# Antibody mutations at a helical face of an Actinomycetes macro domain

A glutamate on one helix of the target, a macro domain-containing protein from Actinomycetes, stood out in this site: the starting antibody Fv both hydrogen-bonded to it and packed against it. Every structure described here, and every gain, loss or tie in affinity, was a computational estimate rather than a measurement.

Target sequence: MVVIEVVRGDITEENVDAVVTAANESLLGGGGVDGAVHRAAGPRLAEAGAAIGPCLPGDAMATPAFDLDPPIRHVIHTVGPVWEGGDQGEAEVLASCYRRSVQVAEELGARSMAFPAIATGVYGYPAD

Starting Fv: VH: EVQLVESGGGLVQPGGSLRLSCAASGFTSISSYVHWVRQAPGKGLEWVAYIRLYNYNTYYADSVKGRFTISADTSKNTAYLQMNSLRAEDTAVYYCARDNLRLGNNPMAYWGQGTLVTVSS VL: DIQMTQSPSSLSASVGDRVTITCRASQSILSVVAWYQQKPGKAPKLLIYSTDMLLSGVPSRFSGSRSGTDFTLTISSLQPEDFATYYCQQIYRGKYTFGQGTKVEIK

This is the structural model for those sequences.
């Protein structure tokens, strides 16, 4: 049984096995949620991202969570589209980000995961 | 339990071709990578290539680029290394290896026992 | 391309000695290192991933660390079963580079 909760809070403080970050293709960090995840996990997160990157839009890749562990064991890095009006396949890419992130979490054996609310930041997507 | 079994090694003349197989059994992930790593007699380890099972993205060492092709058939849980235009310096034990996604950074957590390729006149 | 220079190429030590093996990356880049043990006639075995994370089941006498471009494997108290060749491996943007190996002989 899957339980979905919508909560207000800092994703880096959630009691879950895996957190998803809105990454760029390099996986080296950025602003917004990704910046907060990198600050909380520490500099080894960028080292791990550099090893496995680049990550293509619509895909997801996992690293250890470093200083977020415990309780968060994994960071799932997913790369969304740059939103340019919504008619260039951005919705399909975003949907792929969610599907891939869930698939990666299942393959990690994660029993719980947290997604950020996707705001208008770098990607400009409506929440939900 | 993950097991990897390589096959297809043997003796071949310079300029010849061989196809290696790496059969996997046990639980497998499509997000993971299959690698080929070789070791010439008395020498160190040399990474050869990988394929990512999710999207079949590949990457090759410069020493084999253009001559070797890595591929996979996920329905058979098998990866392949097609080796063309073989040279004496390609003589080695060839291992397939696979990451454990839970470790991140694609470290090679699982290894087969290797198959010997000898390129000799 | 990135080269990993592993030193020493071989060493001899007594049971109980502290052993240190170093890999130096040719470039100062964001990367991680894995360490492998290989015994004669066997496939390599992963010991350490992400530079300093010990794989479950590997004895705690093994540890990894980093200082700049230098990555170090330490065996705090060498045991007879640690006779093997050790390899570092740098992982960066899909590139996998092994060091040349360090053969550890126990007297």
């Amino acid at each position: 049984m899957v339980v979905i909760e919508v909560v207000r809070g800092d994703i880096t403080e959630e009691n879950v096995d895996a957190v998803v970050t809105a990454a760029n293709e390099s996986l080296l960090g950025g602003g917004g949620v990704d910046g907060a995840v990198h600050r909380a996990a520490g500099p080894r997160l960028a080292e791990a991202g550099a090893a496995i990157g680049p990550c293509l839009p619509g895909d997801a890749m996992a690293t250890p969570a470093f200083d977020l562990d415990p309780p968060i064991r994994h960071v799932i890095h997913t790369v969304g589209p740059v939103w340019e009006g919504g008619d260039q396949g951005e919705a399909e890419v975003l949907a792929s980000c969610y599907r891939r992130s869930v698939q990666v979490a299942e393959e990690l054996g994660a029993r719980s995961m947290a997604f950020p609310a996707i705001a208008t930041g770098v990607y400009g997507y409506p929440a939900d | 339990e993950v097991q990897l079994v390589e096959s297809g090694g043997g003796l071949v003349q310079p300029g010849g071709s061989l196809r290696l197989s790496c059969a996997a059994s046990g639980f497998t992930s499509i997000s993971s990578y299959v690698h080929w790593v070789r070791q010439a007699p008395g020498k160190g380890l040399e990474w050869v290539a990988y394929i990512r099972l999710y999207n079949y993205n590949t990457y090759y060492a410069d020493s084999v680029k253009g001559r070797f092709t890595i591929s996979a058939d996920t329905s058979k849980n098998t990866a392949y290394l097609q080796m063309n235009s073989l040279r004496a310096e390609d003589t080695a034990v060839y291992y397939c290896a696979r990451d454990n996604l839970r470790l991140g950074n694609n470290p090679m957590a699982y290894w087969g026992q290797g198959t010997l390729v000898t390129v000799s006149s | 391309d990135i080269q990993m220079t592993q030193s020493p190429s071989s060493l001899s030590a007594s049971v109980g000695d502290r052993v240190t093996i170093t890999c130096r990356a040719s470039q100062s880049i964001l990367s991680v290192v894995a360490w492998y043990q290989q015994k004669p006639g066997k496939a390599p075995k992963l010991l350490i991933y992400s530079t300093d994370m010990l794989l479950s089941g590997v004895p705690s006498r093994f540890s990894g660390s980093r200082s700049g471009t230098d990555f170090t494997l330490t065996i705090s108290s060498l045991q007879p079963e640690d006779f093997a060749t050790y390899y570092c491996q740098q992982i960066y943007r899909g590139k996998y580079t092994f060091g040349q190996g360090t053969k550890v002989e126990i007297k």

Residues were numbered sequentially along each chain, not by an antibody scheme. The heavy chain covered that glutamate, Glu107, along with target Asp59, Arg100 and Leu108. The light chain lay across target Pro64, Phe66 and the helix bearing Arg44, Glu47 and Ala51.

## 1. Light-chain Leu30→Ile + Ile91→Leu

Predicted affinity for this candidate fell far below that of the starting design. Light-chain Leu30 had rested on target Ala46 and Glu47, and light-chain Ile91 on target Ala51, but the variant could not be placed reliably. Both mutations only moved a branch point, so shape may have mattered against this helix.

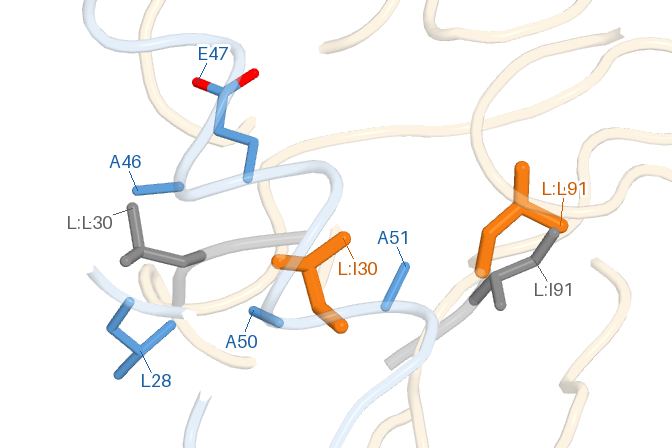
Light-chain Leu30→Ile + Ile91→Leu laid onto the earlier pose, with old side chains gray, new ones orange and target residues, including Ala46, Glu47 and Ala51, blue. Throughout, dashed lines are the polar contacts of just the one model drawn; some don't hold up in repeat predictions, and the text doesn't count them.

## 2. Heavy-chain Leu101→Val + light-chain Ser31→Val + Met53→Leu

Seemingly, this candidate's modelled affinity was far lower than that of the running best. Heavy-chain Leu101 had contacted target Glu107 and Leu108, light-chain Met53 had covered target Pro64 and Phe66, and light-chain Ser31 had grazed target Glu47. No dependable complex emerged to show which mutation was responsible.

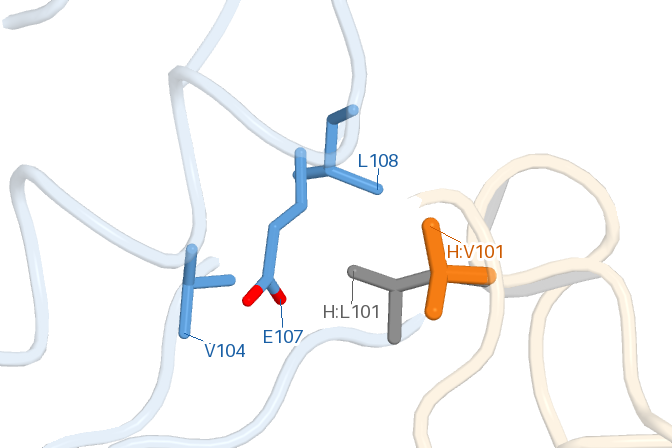
Heavy-chain Leu101→Val beside target Val104, Glu107 and Leu108.

## 3. Heavy-chain Tyr54→Trp + light-chain Asp52→Glu + Ile91→Phe

Carrying these mutations, the antibody was predicted to bind far worse than the running best. Heavy-chain Tyr54 had lain against target Asp59 and Arg100, while light-chain Asp52 formed a salt bridge with target Arg44 and light-chain Ile91 met target Ala51. Every replacement was larger, making crowding plausible, although the new binding geometry was uncertain.

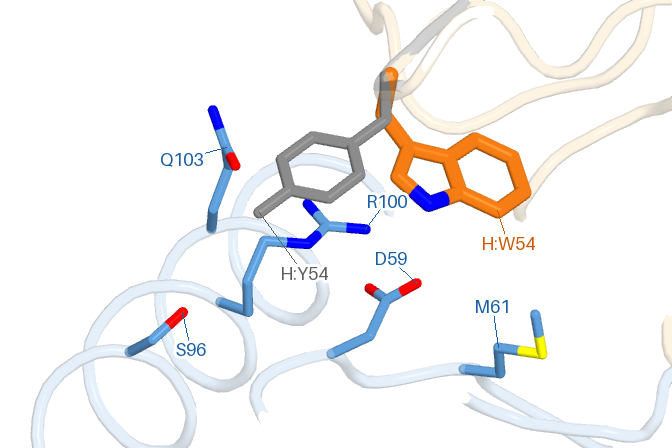
Heavy-chain Tyr54→Trp laid onto the earlier pose, near target Asp59, Met61 and Arg100.

## 4. Light-chain Ser50→Ala + Tyr92→Gln

The computed verdict on this candidate was an impaired binder relative to the running best. Light-chain Ala50 lost the serine's faint contact with target Pro64 and Phe66. Light-chain Gln92 only brushed target Ala50, where the tyrosine had packed. Reduced surface contact probably explained the decline.

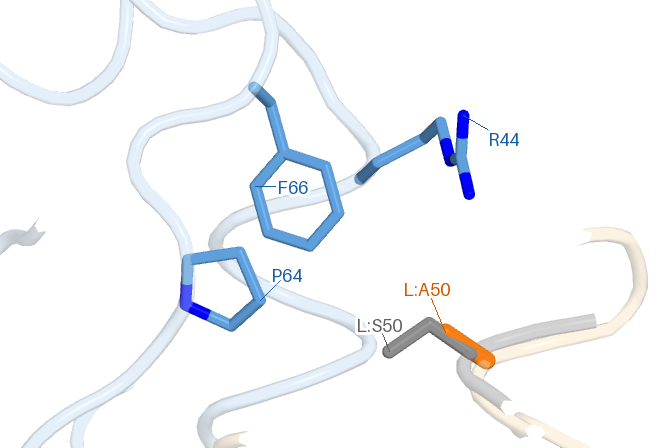
Light-chain Ser50→Ala with target Arg44, Pro64 and Phe66.

## 5. Heavy-chain Tyr54→Ser + light-chain Leu30→Pro + Ser31→Val

Expected affinity with these mutations was greatly diminished versus the running best, and no convincing pose was found. Serine lacked the ring that had covered target Asp59 and Arg100. The light-chain mutations altered the loop beside target Ala46 and Glu47, where proline would also restrict the backbone. Either chain could have caused the loss.

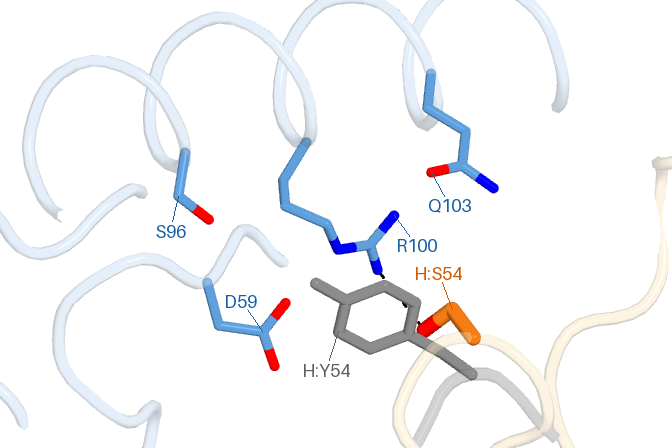
Heavy-chain Tyr54→Ser near target Asp59, Arg100 and Gln103.

## 6. Heavy-chain Leu101→Ile + Pro107→Ala

Predicted affinity for this candidate went up, and it replaced the starting design as the running best. Heavy-chain Ile101 still met target Glu107 but no longer Leu108, and neither proline nor alanine at heavy-chain 107 held a steady target contact. Nearby, heavy-chain Asn106 gained packing against target Ile52, while heavy-chain Asn105 left target Ala48. Removing proline may have let CDR-H3 settle differently, but the contacts did not clearly explain the gain.

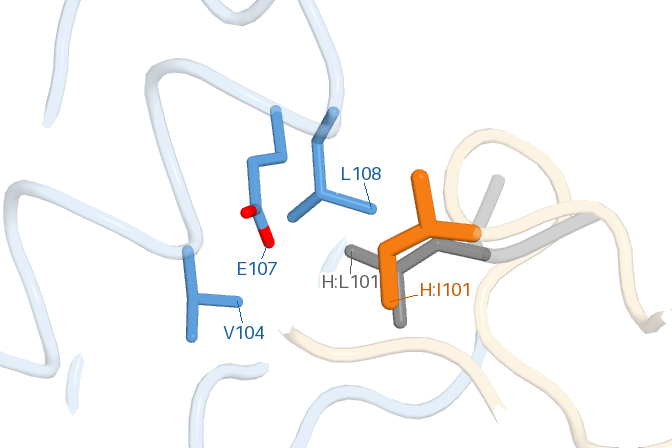
Heavy-chain Leu101→Ile beside target Val104, Glu107 and Leu108.

## 7. Heavy-chain Ile101→Val + light-chain Arg93→Ser

Compared with the new running best, this candidate appeared to have far lower computed affinity. Heavy-chain Ile101 had touched target Glu107, and light-chain Arg93 had shared a backbone-to-backbone hydrogen bond with target Ala50. Serine could in principle make the same bond, and without a trustworthy pose the drop remained unexplained.

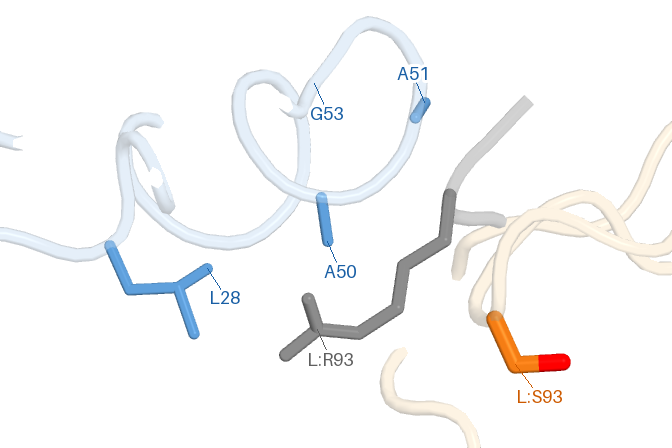
Light-chain Arg93→Ser near target Leu28, Ala50 and Ala51.

## 8. Heavy-chain Ser29→Gly + Arg52→Gln

With this pair, the antibody was expected to bind far worse than the running best, and its placement was unresolved. Heavy-chain Ser29 had hydrogen-bonded to target Glu107. Heavy-chain Arg52 had formed a salt bridge with target Asp59 and leaned on Met61, despite the like charge of target Arg100 nearby. Losing the hydroxyl and the bridge presumably outweighed any relief from repulsion.

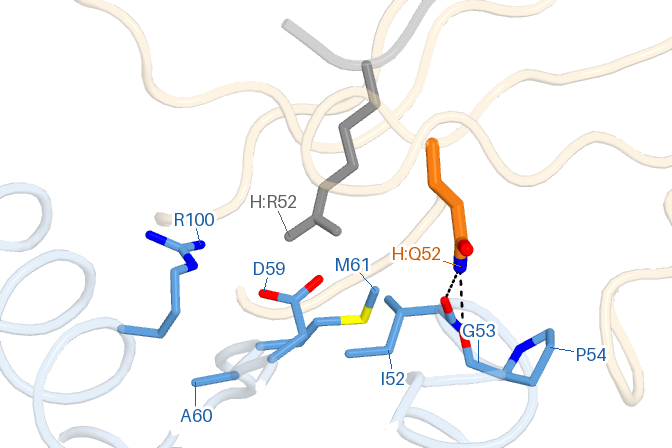
Heavy-chain Arg52→Gln with target Asp59, Ala60, Met61 and Arg100.

## 9. Heavy-chain Asn55→Arg + Ile101→Ser + light-chain Asp52→Gly

The prediction for this candidate was a severely impaired binder, with no settled pose. Light-chain Gly52 could not retain the salt bridge to target Arg44, and heavy-chain Ser101 offered less surface for packing against target Glu107. Heavy-chain Asn55 had only skimmed target Asp59. The lost bridge and packing were plausible causes, though the added arginine could also have contributed.

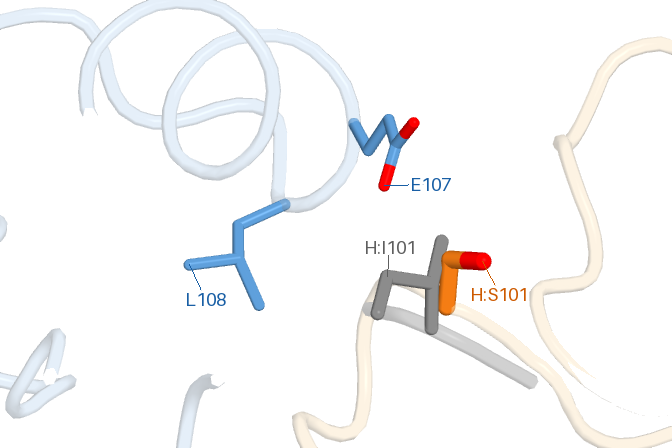
Heavy-chain Ile101→Ser beside target Glu107 and Leu108.

## 10. Heavy-chain Ser31→Lys + Gly104→His

Modelled affinity with this pair was sharply diminished versus the running best. Heavy-chain Ser31 had hydrogen-bonded to target Arg100 and Glu107, while heavy-chain Gly104 sat lightly against target Ala62, Thr63 and Pro64. Lysine might have been repelled by that arginine, and histidine might have lacked room, but the complex was too uncertain to tell.

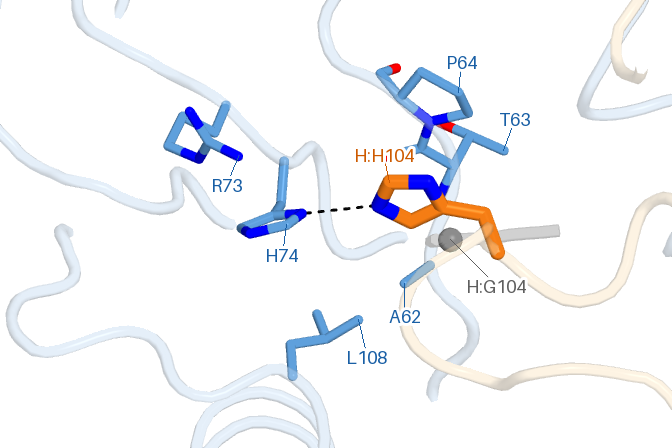
Heavy-chain Gly104→His near target Ala62, Thr63, Pro64 and His74.

## 11. Heavy-chain Asn57→Ala + Ile101→Val + Asn106→Leu

Predicted affinity for this candidate rose, and all three mutations passed into the running best. Heavy-chain Leu106 packed against target Ala48 and Pro64, whereas the asparagine had met Ile52. Heavy-chain Val101 reached target Leu108 as well as Glu107, and heavy-chain 57 made no lasting contact before or after.

Leucine probably suited the nonpolar patch, although its effect was not isolated. Valine's acceptance here suggested that the losses in candidates 2 and 7 depended on the accompanying mutations or the surrounding loop.

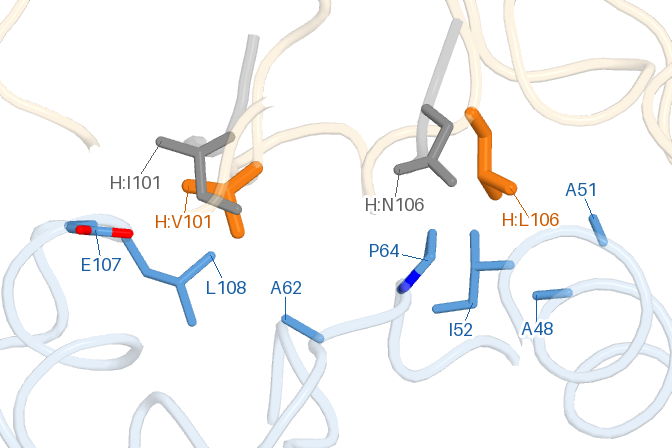
Heavy-chain Ile101→Val + Asn106→Leu with target Ala48, Ile52, Pro64, Glu107 and Leu108.

## 12. Heavy-chain Ser29→Arg + Tyr54→Asp

This candidate's computed affinity seemed far lower than that of the running best, and it had no well-defined pose. Arginine replaced the small hydrogen-bonding partner of target Glu107. Aspartate replaced the ring lying against target Asp59 and Arg100, possibly bringing like charges together at Asp59. Having an opposite charge near each new side chain was evidently not enough.

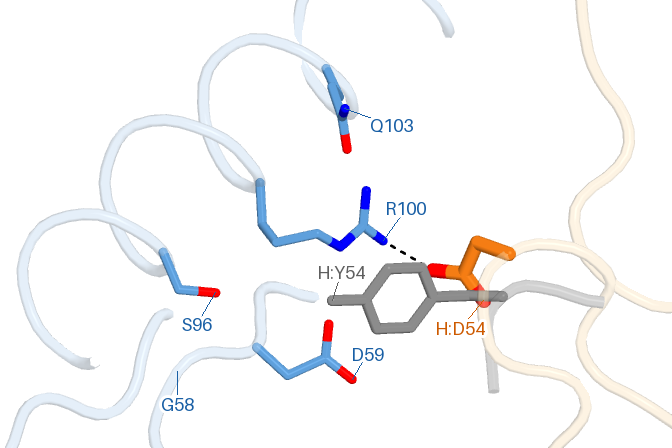
Heavy-chain Tyr54→Asp near target Asp59, Ser96 and Arg100.

## 13. Heavy-chain Arg102→Gln + light-chain Thr51→Ser

Carrying these mutations, the antibody was predicted to bind much like the running best, and they were not kept. Heavy-chain Gln102 preserved the arginine's packing against target Leu108 and its hydrogen bond to that residue's backbone, but lost the bond to the target Glu107 backbone. Light-chain Ser51 gave up only a marginal contact with target Arg44. A positive charge at heavy-chain 102 therefore looked dispensable.

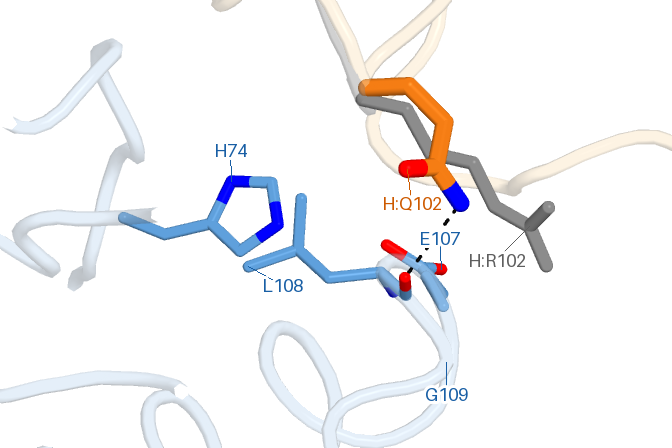
Heavy-chain Arg102→Gln beside target His74, Glu107 and Leu108.

## 14. Heavy-chain Leu106→Ser + light-chain Ile91→Arg

The modelled verdict on this pair was a weaker binder than the running best. Heavy-chain Ser106 lost the leucine's hold on target Ala48 and Pro64. Light-chain Arg91 kept contact with target Ala51, added a hydrogen bond to its backbone and reached target Ile52. Those additions apparently failed to offset the lost nonpolar packing, or the cost of placing a charge against hydrophobic residues.

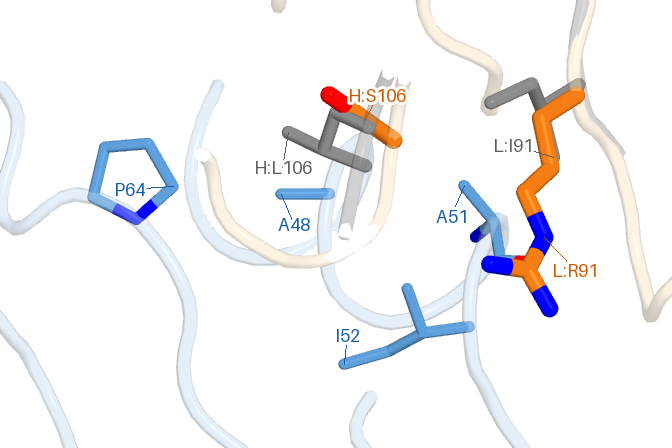
Heavy-chain Leu106→Ser + light-chain Ile91→Arg with target Ala48, Ala51, Ile52 and Pro64.

## 15. Heavy-chain Asn100→Asp + light-chain Tyr96→Arg

Expected affinity with this pair improved over the running best, and both mutations were kept. Neither position held a steady target contact before or after, so the contacts did not explain the gain. The new opposite charges might have helped organize the antibody's own loops, but that remained conjecture.

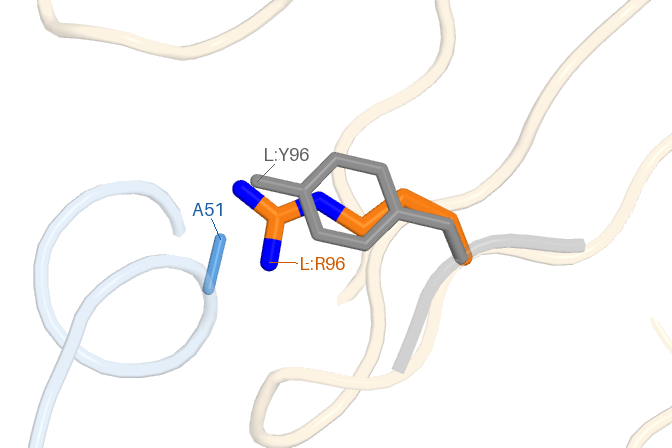
Light-chain Tyr96→Arg with target Ala51.

## The overall best design

Candidate 15 was the overall best, predicted to bind far better than the start. It carried heavy-chain Asn57→Ala + Asn100→Asp + Leu101→Val + Asn106→Leu + Pro107→Ala and light-chain Tyr96→Arg.

Final Fv: VH: EVQLVESGGGLVQPGGSLRLSCAASGFTSISSYVHWVRQAPGKGLEWVAYIRLYNYATYYADSVKGRFTISADTSKNTAYLQMNSLRAEDTAVYYCARDDVRLGNLAMAYWGQGTLVTVSS VL: DIQMTQSPSSLSASVGDRVTITCRASQSILSVVAWYQQKPGKAPKLLIYSTDMLLSGVPSRFSGSRSGTDFTLTISSLQPEDFATYYCQQIYRGKRTFGQGTKVEIK

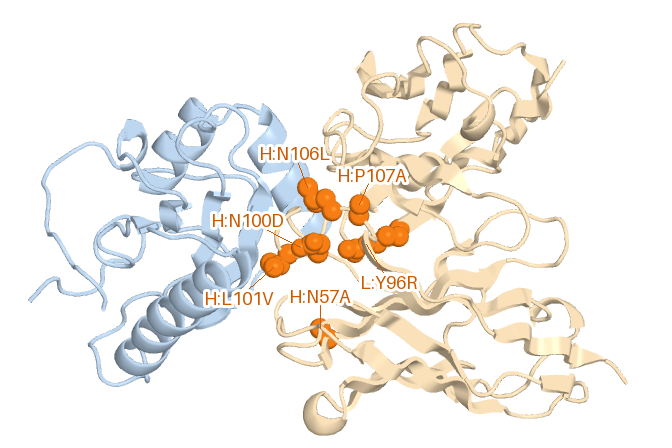
The whole final complex, with the target pale blue, the antibody pale orange and side chains that differ from the start as orange spheres.

## What this target wanted from a binder

On the heavy chain, the predictions favored small hydrogen-bonding residues at 29 and 31 for target Glu107 and Arg100, with Arg52 and Tyr54 facing target Asp59. They also favored a branched aliphatic residue at heavy-chain 101 beside target Glu107 and Leu108, and leucine at heavy-chain 106 over target Ala48 and Pro64. Heavy-chain 102 accepted arginine or glutamine.

On the light chain, the favored designs paired Asp52 with target Arg44 and framework Arg66 with target Glu47. They kept light-chain Leu30, Val32 and Ile91 against the alanine-rich helix, and light-chain Met53 over target Pro64 and Phe66.

The predictions disfavored candidates that removed salt bridges, enlarged small interface residues, replaced heavy-chain Tyr54 or reshaped the light chain's nonpolar contacts, even conservatively. Because mutations always came in groups, these preferences were firmer for combinations than for any single position.